The starting design was a nanobody modelled against the strands and an adjoining loop of LolB, an outer-membrane lipoprotein of Escherichia coli.

Target sequence: CSVTTPKGPGKSPDSPQWRQHQQDVRNLNQYQTRGAFAYISDQQKVYARFFWQQTGQDRYRLLLTNPLGSTELELNAQPGNVQLVDNKGQRYTADDAEEMIGKLTGMPIPLNSLRQWILGLPGDATDYKLDDQYRLSEITYSQNGKNWKVVYGGYDTKTQPAMPANMELTDGGQRIKLKMDNWIVK

Starting binder sequence: EVQLVESGGGLVQPGRSLTLSCAASGFTDSIVYMGWYRQAPGKQRELVAAIYGGGTKYADSVKGRFTISRDNAKNSIYLQMNSLRPEDTALYYCAAITFDNLARLYWGQGTQVTVSS

The two are predicted to dock like this:
């Protein structure tokens, strides 16, 4: 098992080790991960396996599969074009993946920020803390009436740089859980 | 130790009803799927009914006759089996999936249901 739980006082965001880690992650040209996804609110609970693959800055694929093995959602994004296929095989095209998923599923997932947060990068957030290994332990981010708190539960050290192994996002009464079972990075 | 314990099986006449119960214990992670499977002699195990994500699913052969339900307080599921037929004779298993490993089914030991005159 190569997942580690951080200990001790967190390190400073001004440290050169944190700067180097961010650079190492940003230098990845391609990456993919897979695992478990949960969206939990008062109105609905959605559990799925997910697969995430990024092959370019604005070229990525997301696949959600329910526990019985049926595809719930497939998203393919490329510059200027986002395509989605739902669980009935219906195809949709849009400019904005986050807005499209929200409209079609009722899950207001902060996908634009999550594309950075899933890698262990703060994105646009400036309010964050590190663990004792110079990696993100939590993020606080407010935008458009949402107040996200992101907590990282551990990192997969089988890759260099180490990549997040699990994380939880909360905003009021809703919660998103991600478990990344495996990373492939290049 | 995780356990799934089925109960409620037995011998019943065709056209009668039976209720199966499954109690889950020892799970430290969220159970996101629970279901009933059955295996008749010489046949493969098949899904009968499942409950997950606020919804249910039934095999075509049991729709309208069987109902799955869940008691979250007791961490249990039930299978109400009405209008039983000899073809429903099988060993019935409870199964569960947890969030920590969505690819693994946990199984109970099974409870026998026999429908005959």
């Amino acid at each position: 098992c190569s997942v580690t739980t951080p200990k001790g006082p967190g390190k400073s965001p001004d440290s050169p080790q944190w700067r180097q880690h961010q650079q190492d992650v940003r230098n990845l040209n391609q990456y993919q991960t897979r695992g478990a996804f949960a969206y939990i609110s008062d109105q609905q609970k959605v559990y799925a396996r997910f697969f995430w693959q990024q092959t370019g800055q604005d070229r990525y694929r997301l696949l959600l599969t329910n526990p019985l093995g049926s595809t719930e959602l497939e998203l393919n994004a490329q510059p200027g074009n986002v395509q989605l296929v739902d669980n009935k095989g219906q195809r949709y095209t849009a400019d904005d993946a986050e807005e499209m998923i929200g409209k079609l599923t009722g899950m207001p997932i902060p996908l634009n920020s999550l594309r950075q947060w899933i890698l262990g990068l703060p994105g646009d957030a400036t309010d964050y803390k590190l663990d004792d290994q110079y990696r993100l332990s939590e993020i606080t981010y407010s935008q458009n009436g949402k107040n996200w708190k992101v907590v990282y539960g551990g990192y997969d050290t089988k890759t260099q740089p180490a990549m997040p192994a699990n994380m939880e996002l909360t905003d009021g009464g809703q919660r998103i859980k991600l478990k990344m079972d495996n990373w492939i990075v290049k | 130790e995780v356990q799934l314990v089925e109960s409620g099986g037995g011998l019943v006449q065709p056209g009668r009803s039976l209720t199966l119960s499954c109690a889950a214990s020892g799970f430290t992670d969220s159970i996101v799927y629970m279901g009933w499977y059955r295996q008749a002699p010489g046949k493969q195990r098949e899904l009968v009914a499942a409950i997950y994500g606020g919804g249910t699913k039934y095999a075509d052969s049991v729709k309208g006759r069987f109902t799955i339900s869940r008691d979250n307080a007791k961490n249990s599921i039930y299978l109400q089996m009405n209008s039983l037929r000899p073809e429903d004779t099988a060993l019935y298993y409870c199964a569960a999936i947890t969030f920590d490993n969505l690819a693994r089914l946990y199984w109970g030991q099974g409870t026998q249901v026999t429908v005959s005159s």

Residues are numbered sequentially along each chain, not by an antibody convention. In the binder's first two recognition loops, CDR1 and CDR2, V32 rested on target Y47, while Y33 and Y52 met the target loop residue L68. In CDR3, F99 lay across target A36, F37, A38 and K177, D100 made a backbone hydrogen bond to target K179, and L102 touched target A36, A48 and R49. All structures and effects of edits were computed, not measured. Each variant was made from the baseline, the best design up to that point, and compared with it.

G55R replaced a CDR2 glycine that had no stable target contact. Predicted affinity was essentially unaltered, and the edit was set aside. R55 formed a salt bridge with target E72, but binder F99 lost target A36 and F37, and binder D100 lost its hydrogen bond. The gains and losses may have cancelled.

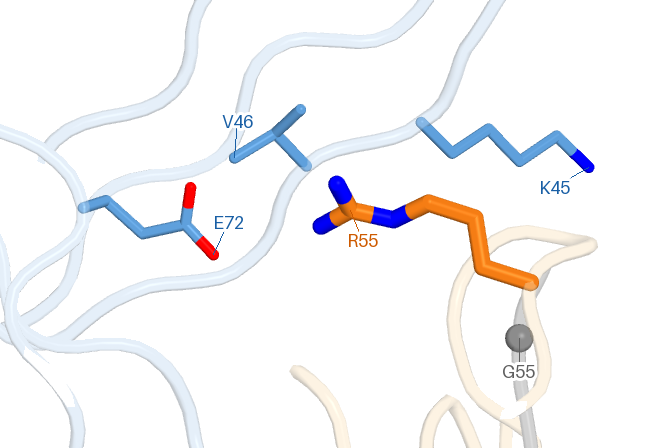
G55R is shown with the old side chain in gray, the new one in orange, and target K45, V46 and E72 in blue. Dashes in these pictures mark polar contacts in a single prediction; the text goes by what most predictions agree on, which may be fewer bonds.

Y33L changed the CDR1 tyrosine that lay against target L68. In short, better binding was predicted, and this became the baseline. L33 touched both target P67 and L68, binder V32 also reached P67, and binder Y52 traded its L68 contact for a hydrogen bond to target N66. The smaller aliphatic side chain probably fitted this nonpolar stretch of loop more closely.

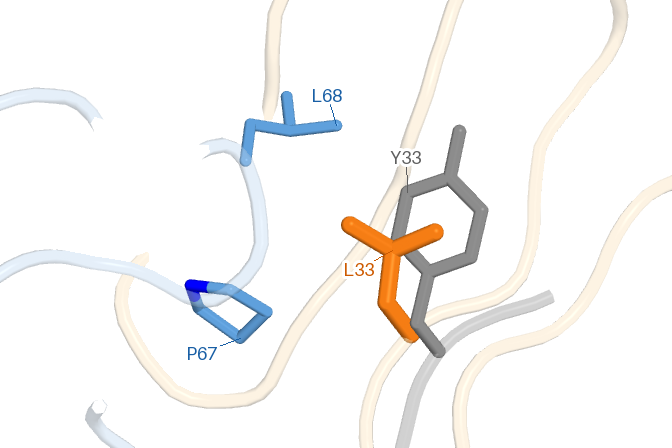
Y33L is shown with target P67 and L68.

G53L added a side chain where CDR2 only grazed target K45. This variant was predicted to be a weaker binder than the baseline, so glycine stayed. L53 lay against target K45 and Y47, but binder Y52 lost its packing against target N66 and P67. The added bulk may have shifted a more useful neighbor.

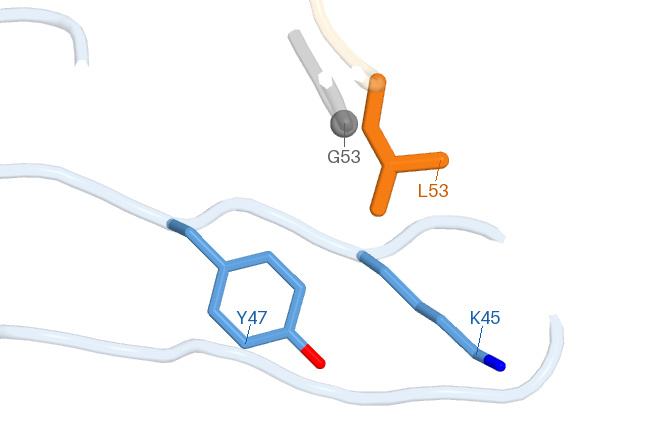
G53L is shown with target K45 and Y47.

V32M lengthened a CDR1 residue that touched target Y47 and P67. Computed affinity remained about the same, and valine was retained. M32 kept those partners and added target A48, while binder G53 gained a backbone hydrogen bond with target Y47. The contacts did not explain why these additions brought no benefit.

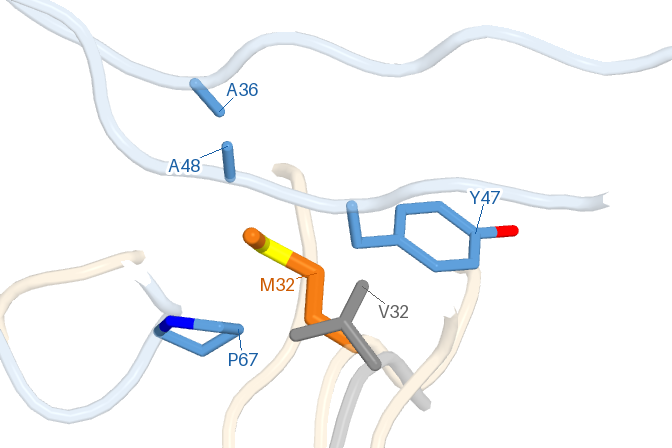
V32M is shown with target A36, Y47, A48 and P67.

Y52K, K57V and A103W were made together. Binder Y52 had touched target P67 and hydrogen-bonded to N66, binder K57 had rested on target L68, and binder A103 had skimmed target R49. Worse binding was predicted, and none was kept. W103 met target R49 and hydrogen-bonded to target D181, but K52 made only glancing contacts and V57 no lasting ones. A looser hold on the target loop was a plausible cause, though no single edit could be blamed from this variant.

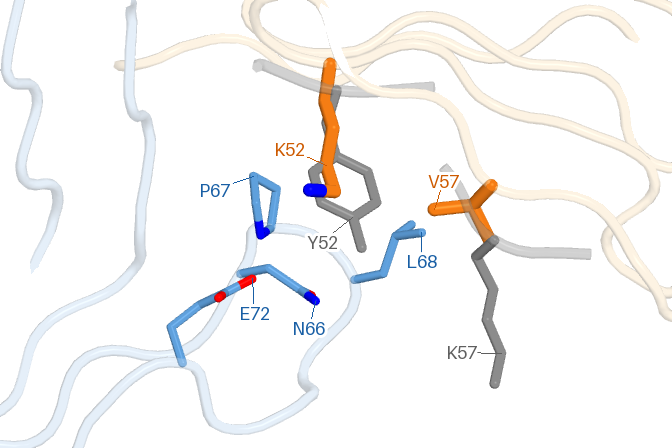
Y52K and K57V are shown with target N66, P67, L68 and E72.

K57H exchanged the CDR2 lysine beside target L68 for histidine. The variant was about level with the baseline in predicted binding and was not adopted. H57 still touched L68, suggesting that a ring could supply this contact as well as the lysine chain did.

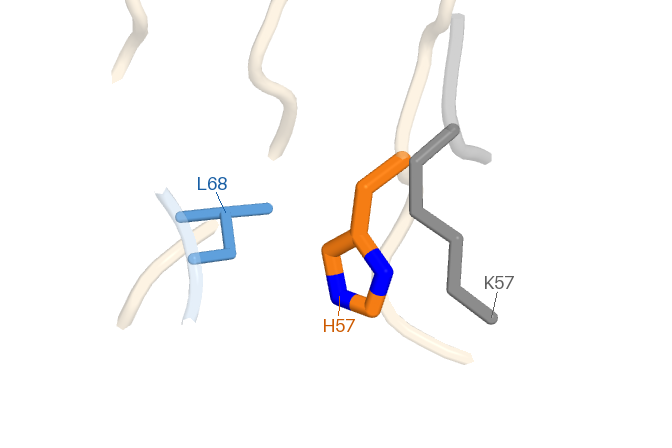
K57H is shown with target L68.

Y52K, made alone, removed the CDR2 tyrosine that lay against target N66 and P67 and hydrogen-bonded to the former. Predicted affinity was severely compromised, and tyrosine stayed. No reliable bound arrangement emerged, so new contacts could not be assigned. A flexible, charged chain presumably could not replace the ring against this loop. Why the earlier variant containing Y52K suffered less was unclear.

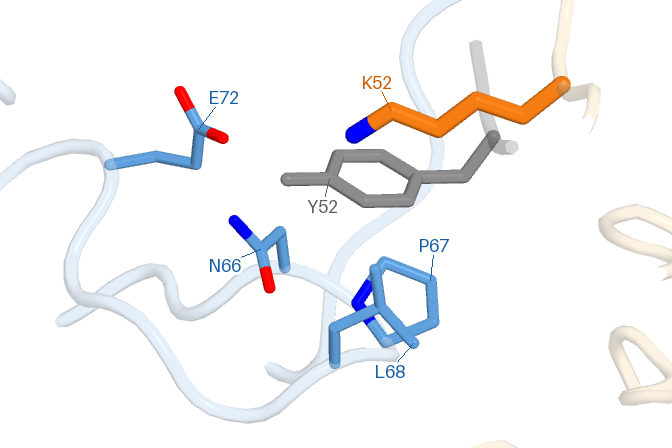
Y52K is shown with target N66, P67, L68 and E72.

A50F enlarged a CDR2 alanine that only just reached target L68. The prediction was for worse binding, and the edit was dropped. F50 contacted L68, but binder K57 lost that contact, and binder Y52 hydrogen-bonded to the backbone of target Y47 instead of to N66. The ring probably crowded its neighbors into a less favorable arrangement.

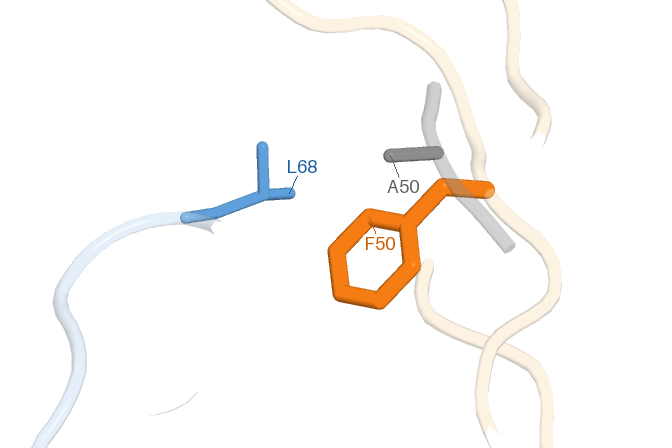
A50F is shown with target L68.

L102M altered a CDR3 residue that touched target A36 and R49 and made a backbone hydrogen bond to the latter. This variant was modelled as a stronger binder than the baseline and replaced it. M102 preserved those interactions and added target A48 and P67. Its longer, unbranched side chain apparently spanned the space between the target's strands and loop.

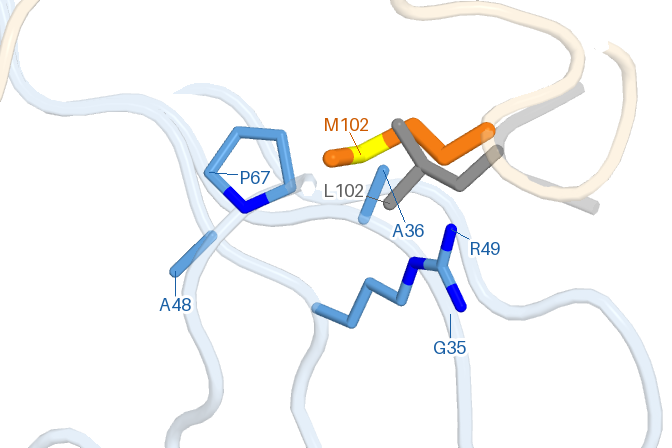
L102M is shown with target G35, A36, A48, R49 and P67.

I97Y replaced the CDR3 isoleucine resting on target P67. Expected affinity was compromised, so isoleucine remained. Y97 still touched P67, but binder V32 and Y52 both lost that proline, and Y52 also lost its packing against target N66. The larger ring may have wedged the loop away from them.

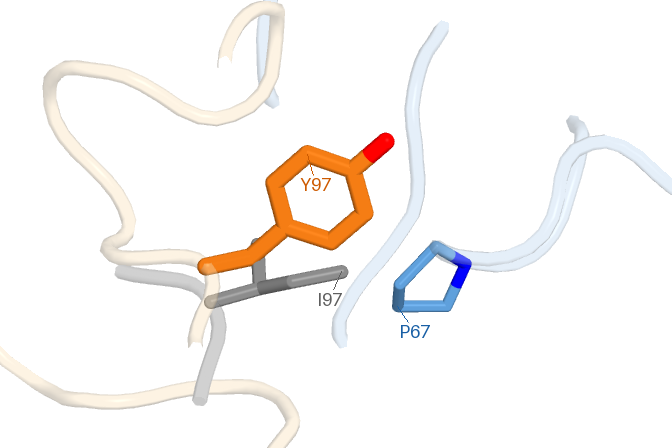
I97Y is shown with target P67.

G54Q, F99S and M102Y were combined. Binder G54 had grazed target K45, binder F99 had covered target A36, F37, A38, Y47, K177 and K179, and binder M102 had linked target A36, A48, R49 and P67. In short, far worse binding was predicted, and the set was discarded. The complex could not be modelled with confidence. Losing the broad phenylalanine surface was a plausible cause, but its effect was not isolated.

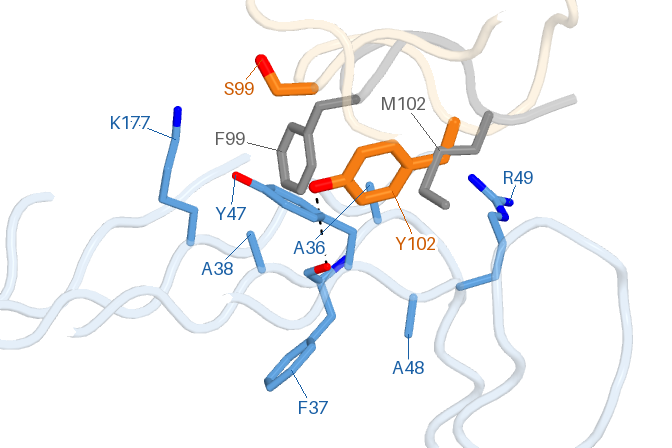
M102Y and F99S are shown with target A36, F37, A38, Y47, A48, R49 and K177.

A50L, K57Y and A103D came together. Binder A50 had brushed target L68, binder K57 had rested on it, and binder A103 had scarcely reached target R49. The variant was predicted to bind far more weakly than the baseline and was rejected. L50 and Y57 both met L68, and D103 formed a salt bridge with R49, but binder L33 lost L68. Extra bulk around that target leucine may have displaced an established partner.

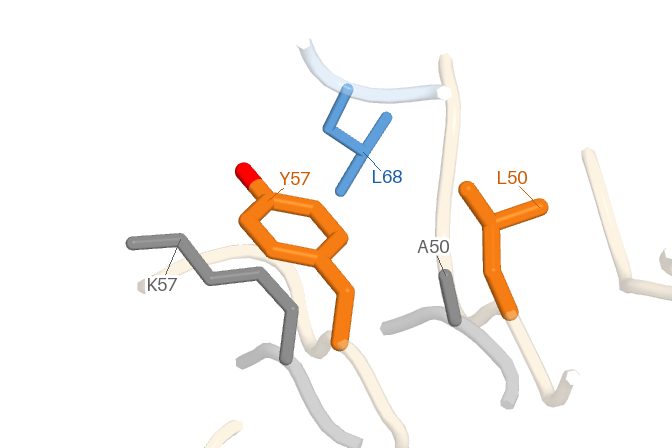
K57Y and A50L are shown with target L68.

A103D alone changed the CDR3 alanine at the fringe of target R49. Predicted affinity was little altered, and the baseline stood. The salt bridge to R49 formed again, perhaps offset by the loss of binder D100's hydrogen bond to target K179. This pointed to the edits at binder positions 50 and 57 as the likelier source of the preceding decline.

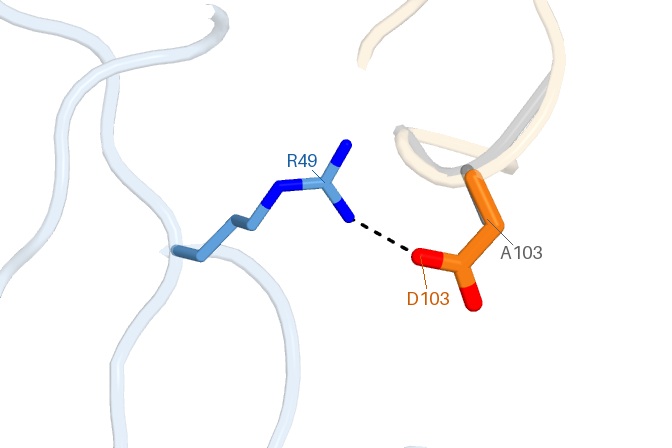
A103D is shown with target R49.

N101D placed a charge at a CDR3 position with no persistent target contact. The likely result was no change in computed binding, and asparagine stayed. D101 also found no steady partner, which probably explained the indifference.

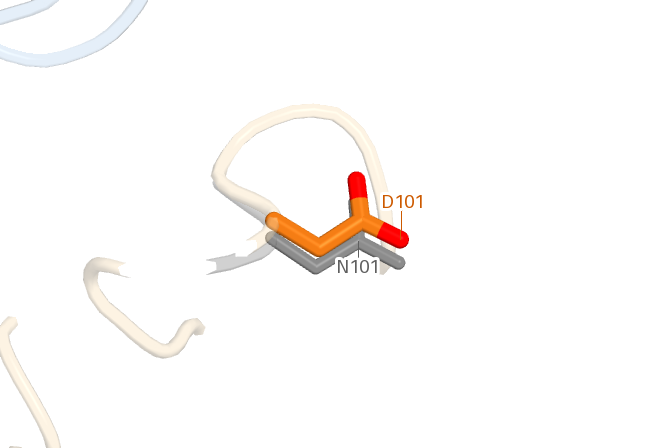
N101D is shown with no target residue close enough to be drawn.

G54R replaced the CDR2 glycine that lightly touched target K45. The variant was much like the baseline in predicted binding and was not kept. R54 lay against target Q44 and hydrogen-bonded to the backbone of target Q43. Binder F99 meanwhile lost target Y47 and K179, possibly balancing the gain.

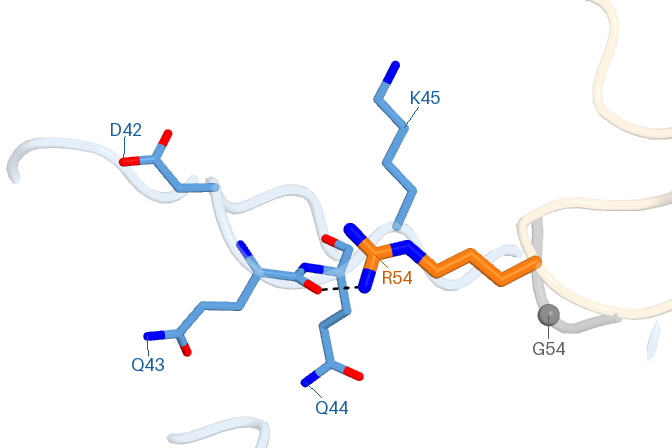
G54R is shown with target D42, Q43, Q44 and K45, with the old binder laid onto the new pose.

G54T, G55R and A103D were introduced together. Binder G54 and A103 had only skimmed target K45 and R49, respectively, and binder G55 had lacked a steady partner. Predicted affinity improved, and all three entered the baseline. T54 touched target Q44 and K45 and hydrogen-bonded with the K45 backbone, while R55 and D103 formed salt bridges with target E72 and R49. Neither charged edit had helped alone, and G54T was never isolated, so the gain could have come from threonine or from cooperation among these polar contacts.

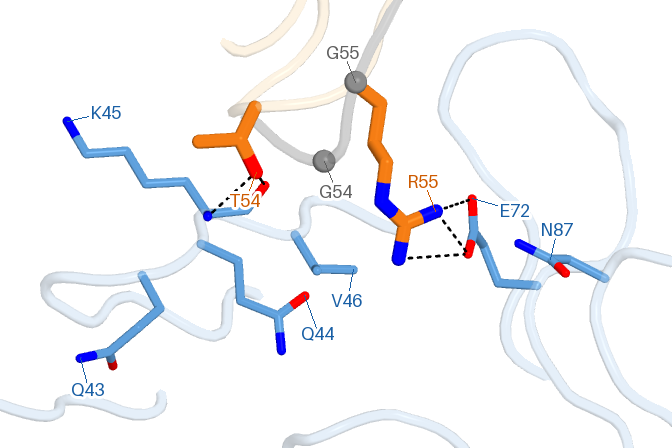
G54T and G55R are shown with target Q43, Q44, K45, V46, E72 and N87, with the old binder laid onto the new pose.

A50V enlarged the CDR2 alanine, which by now sat against target L68. Slightly worse binding was predicted, so alanine was retained. V50 kept the same partner, and no contact change explained the decline. Together with the phenylalanine and leucine variants, it suggested that this position had little spare room.

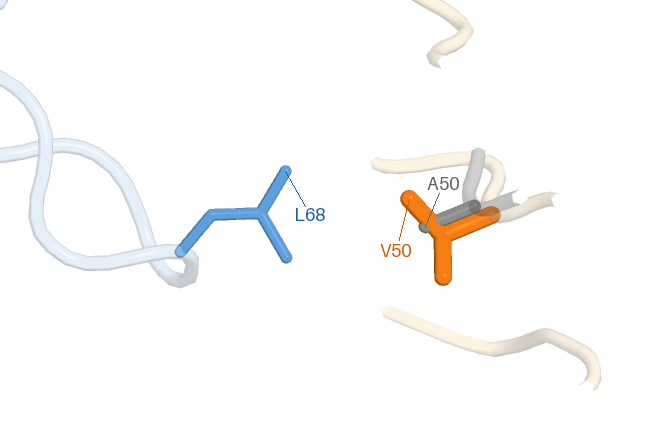
A50V is shown with target L68.

I97L moved the branch point of the CDR3 side chain touching target P67. This variant was about equal to the baseline in expected binding and was set aside. L97 kept the proline contact, although binder D100 lost its hydrogen bond. The site seemed to accept a similarly sized aliphatic residue more readily than tyrosine.

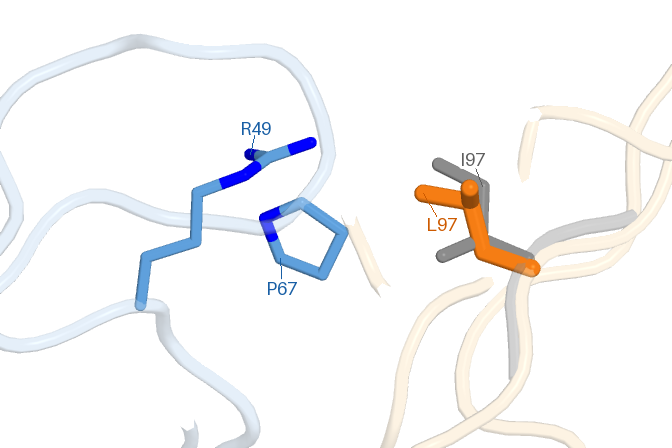
I97L is shown with target R49 and P67.

T54N exchanged the CDR2 threonine that touched target Q44 and K45 and bonded to the K45 backbone. Modelled affinity was essentially unaltered, and threonine stayed. N54 preserved the Q44 contact and the backbone pairing with K45, and hydrogen-bonded to the backbone of target Q43. Either small polar residue apparently suited this edge.

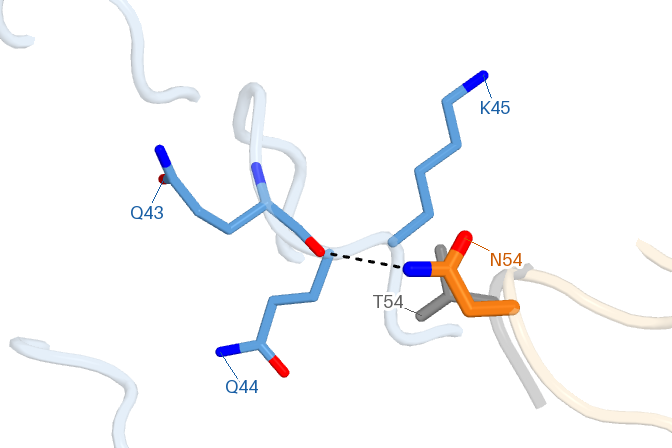
T54N is shown with target Q43, Q44 and K45.

The best design overall carried Y33L, G54T, G55R, L102M and A103D. It was predicted to bind far better than the starting design, and its interface was modelled with confidence.

Final binder sequence: EVQLVESGGGLVQPGRSLTLSCAASGFTDSIVLMGWYRQAPGKQRELVAAIYGTRTKYADSVKGRFTISRDNAKNSIYLQMNSLRPEDTALYYCAAITFDNMDRLYWGQGTQVTVSS

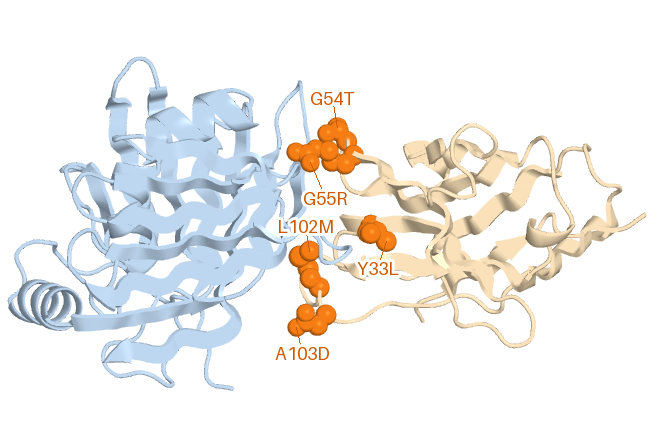
The whole final complex is shown with the target in pale blue, the binder in pale orange, and side chains that differ from the start as orange spheres.

The predictions favored a close, uncrowded fit around target P67 and L68. On the binder, that meant leucine at 33, alanine at 50, tyrosine at 52, isoleucine or leucine at 97, and lysine or histidine at 57. Across the target's strands, binder V32 met Y47, binder F99 covered the surface around A36, F37 and A38, and a flexible methionine at 102 joined the strand contacts to the loop. At the margins, the predictions favored a combination of a small polar residue at 54 along the backbone of target K45, arginine at 55 opposite target E72, and aspartate at 103 opposite target R49, although neither salt bridge sufficed alone. They argued against added bulk at binder positions 50, 53 and 97, lysine in place of Y52, and the combined change of G54Q, F99S and M102Y. New contacts were generally a poor trade when they disturbed the residues already holding the target loop.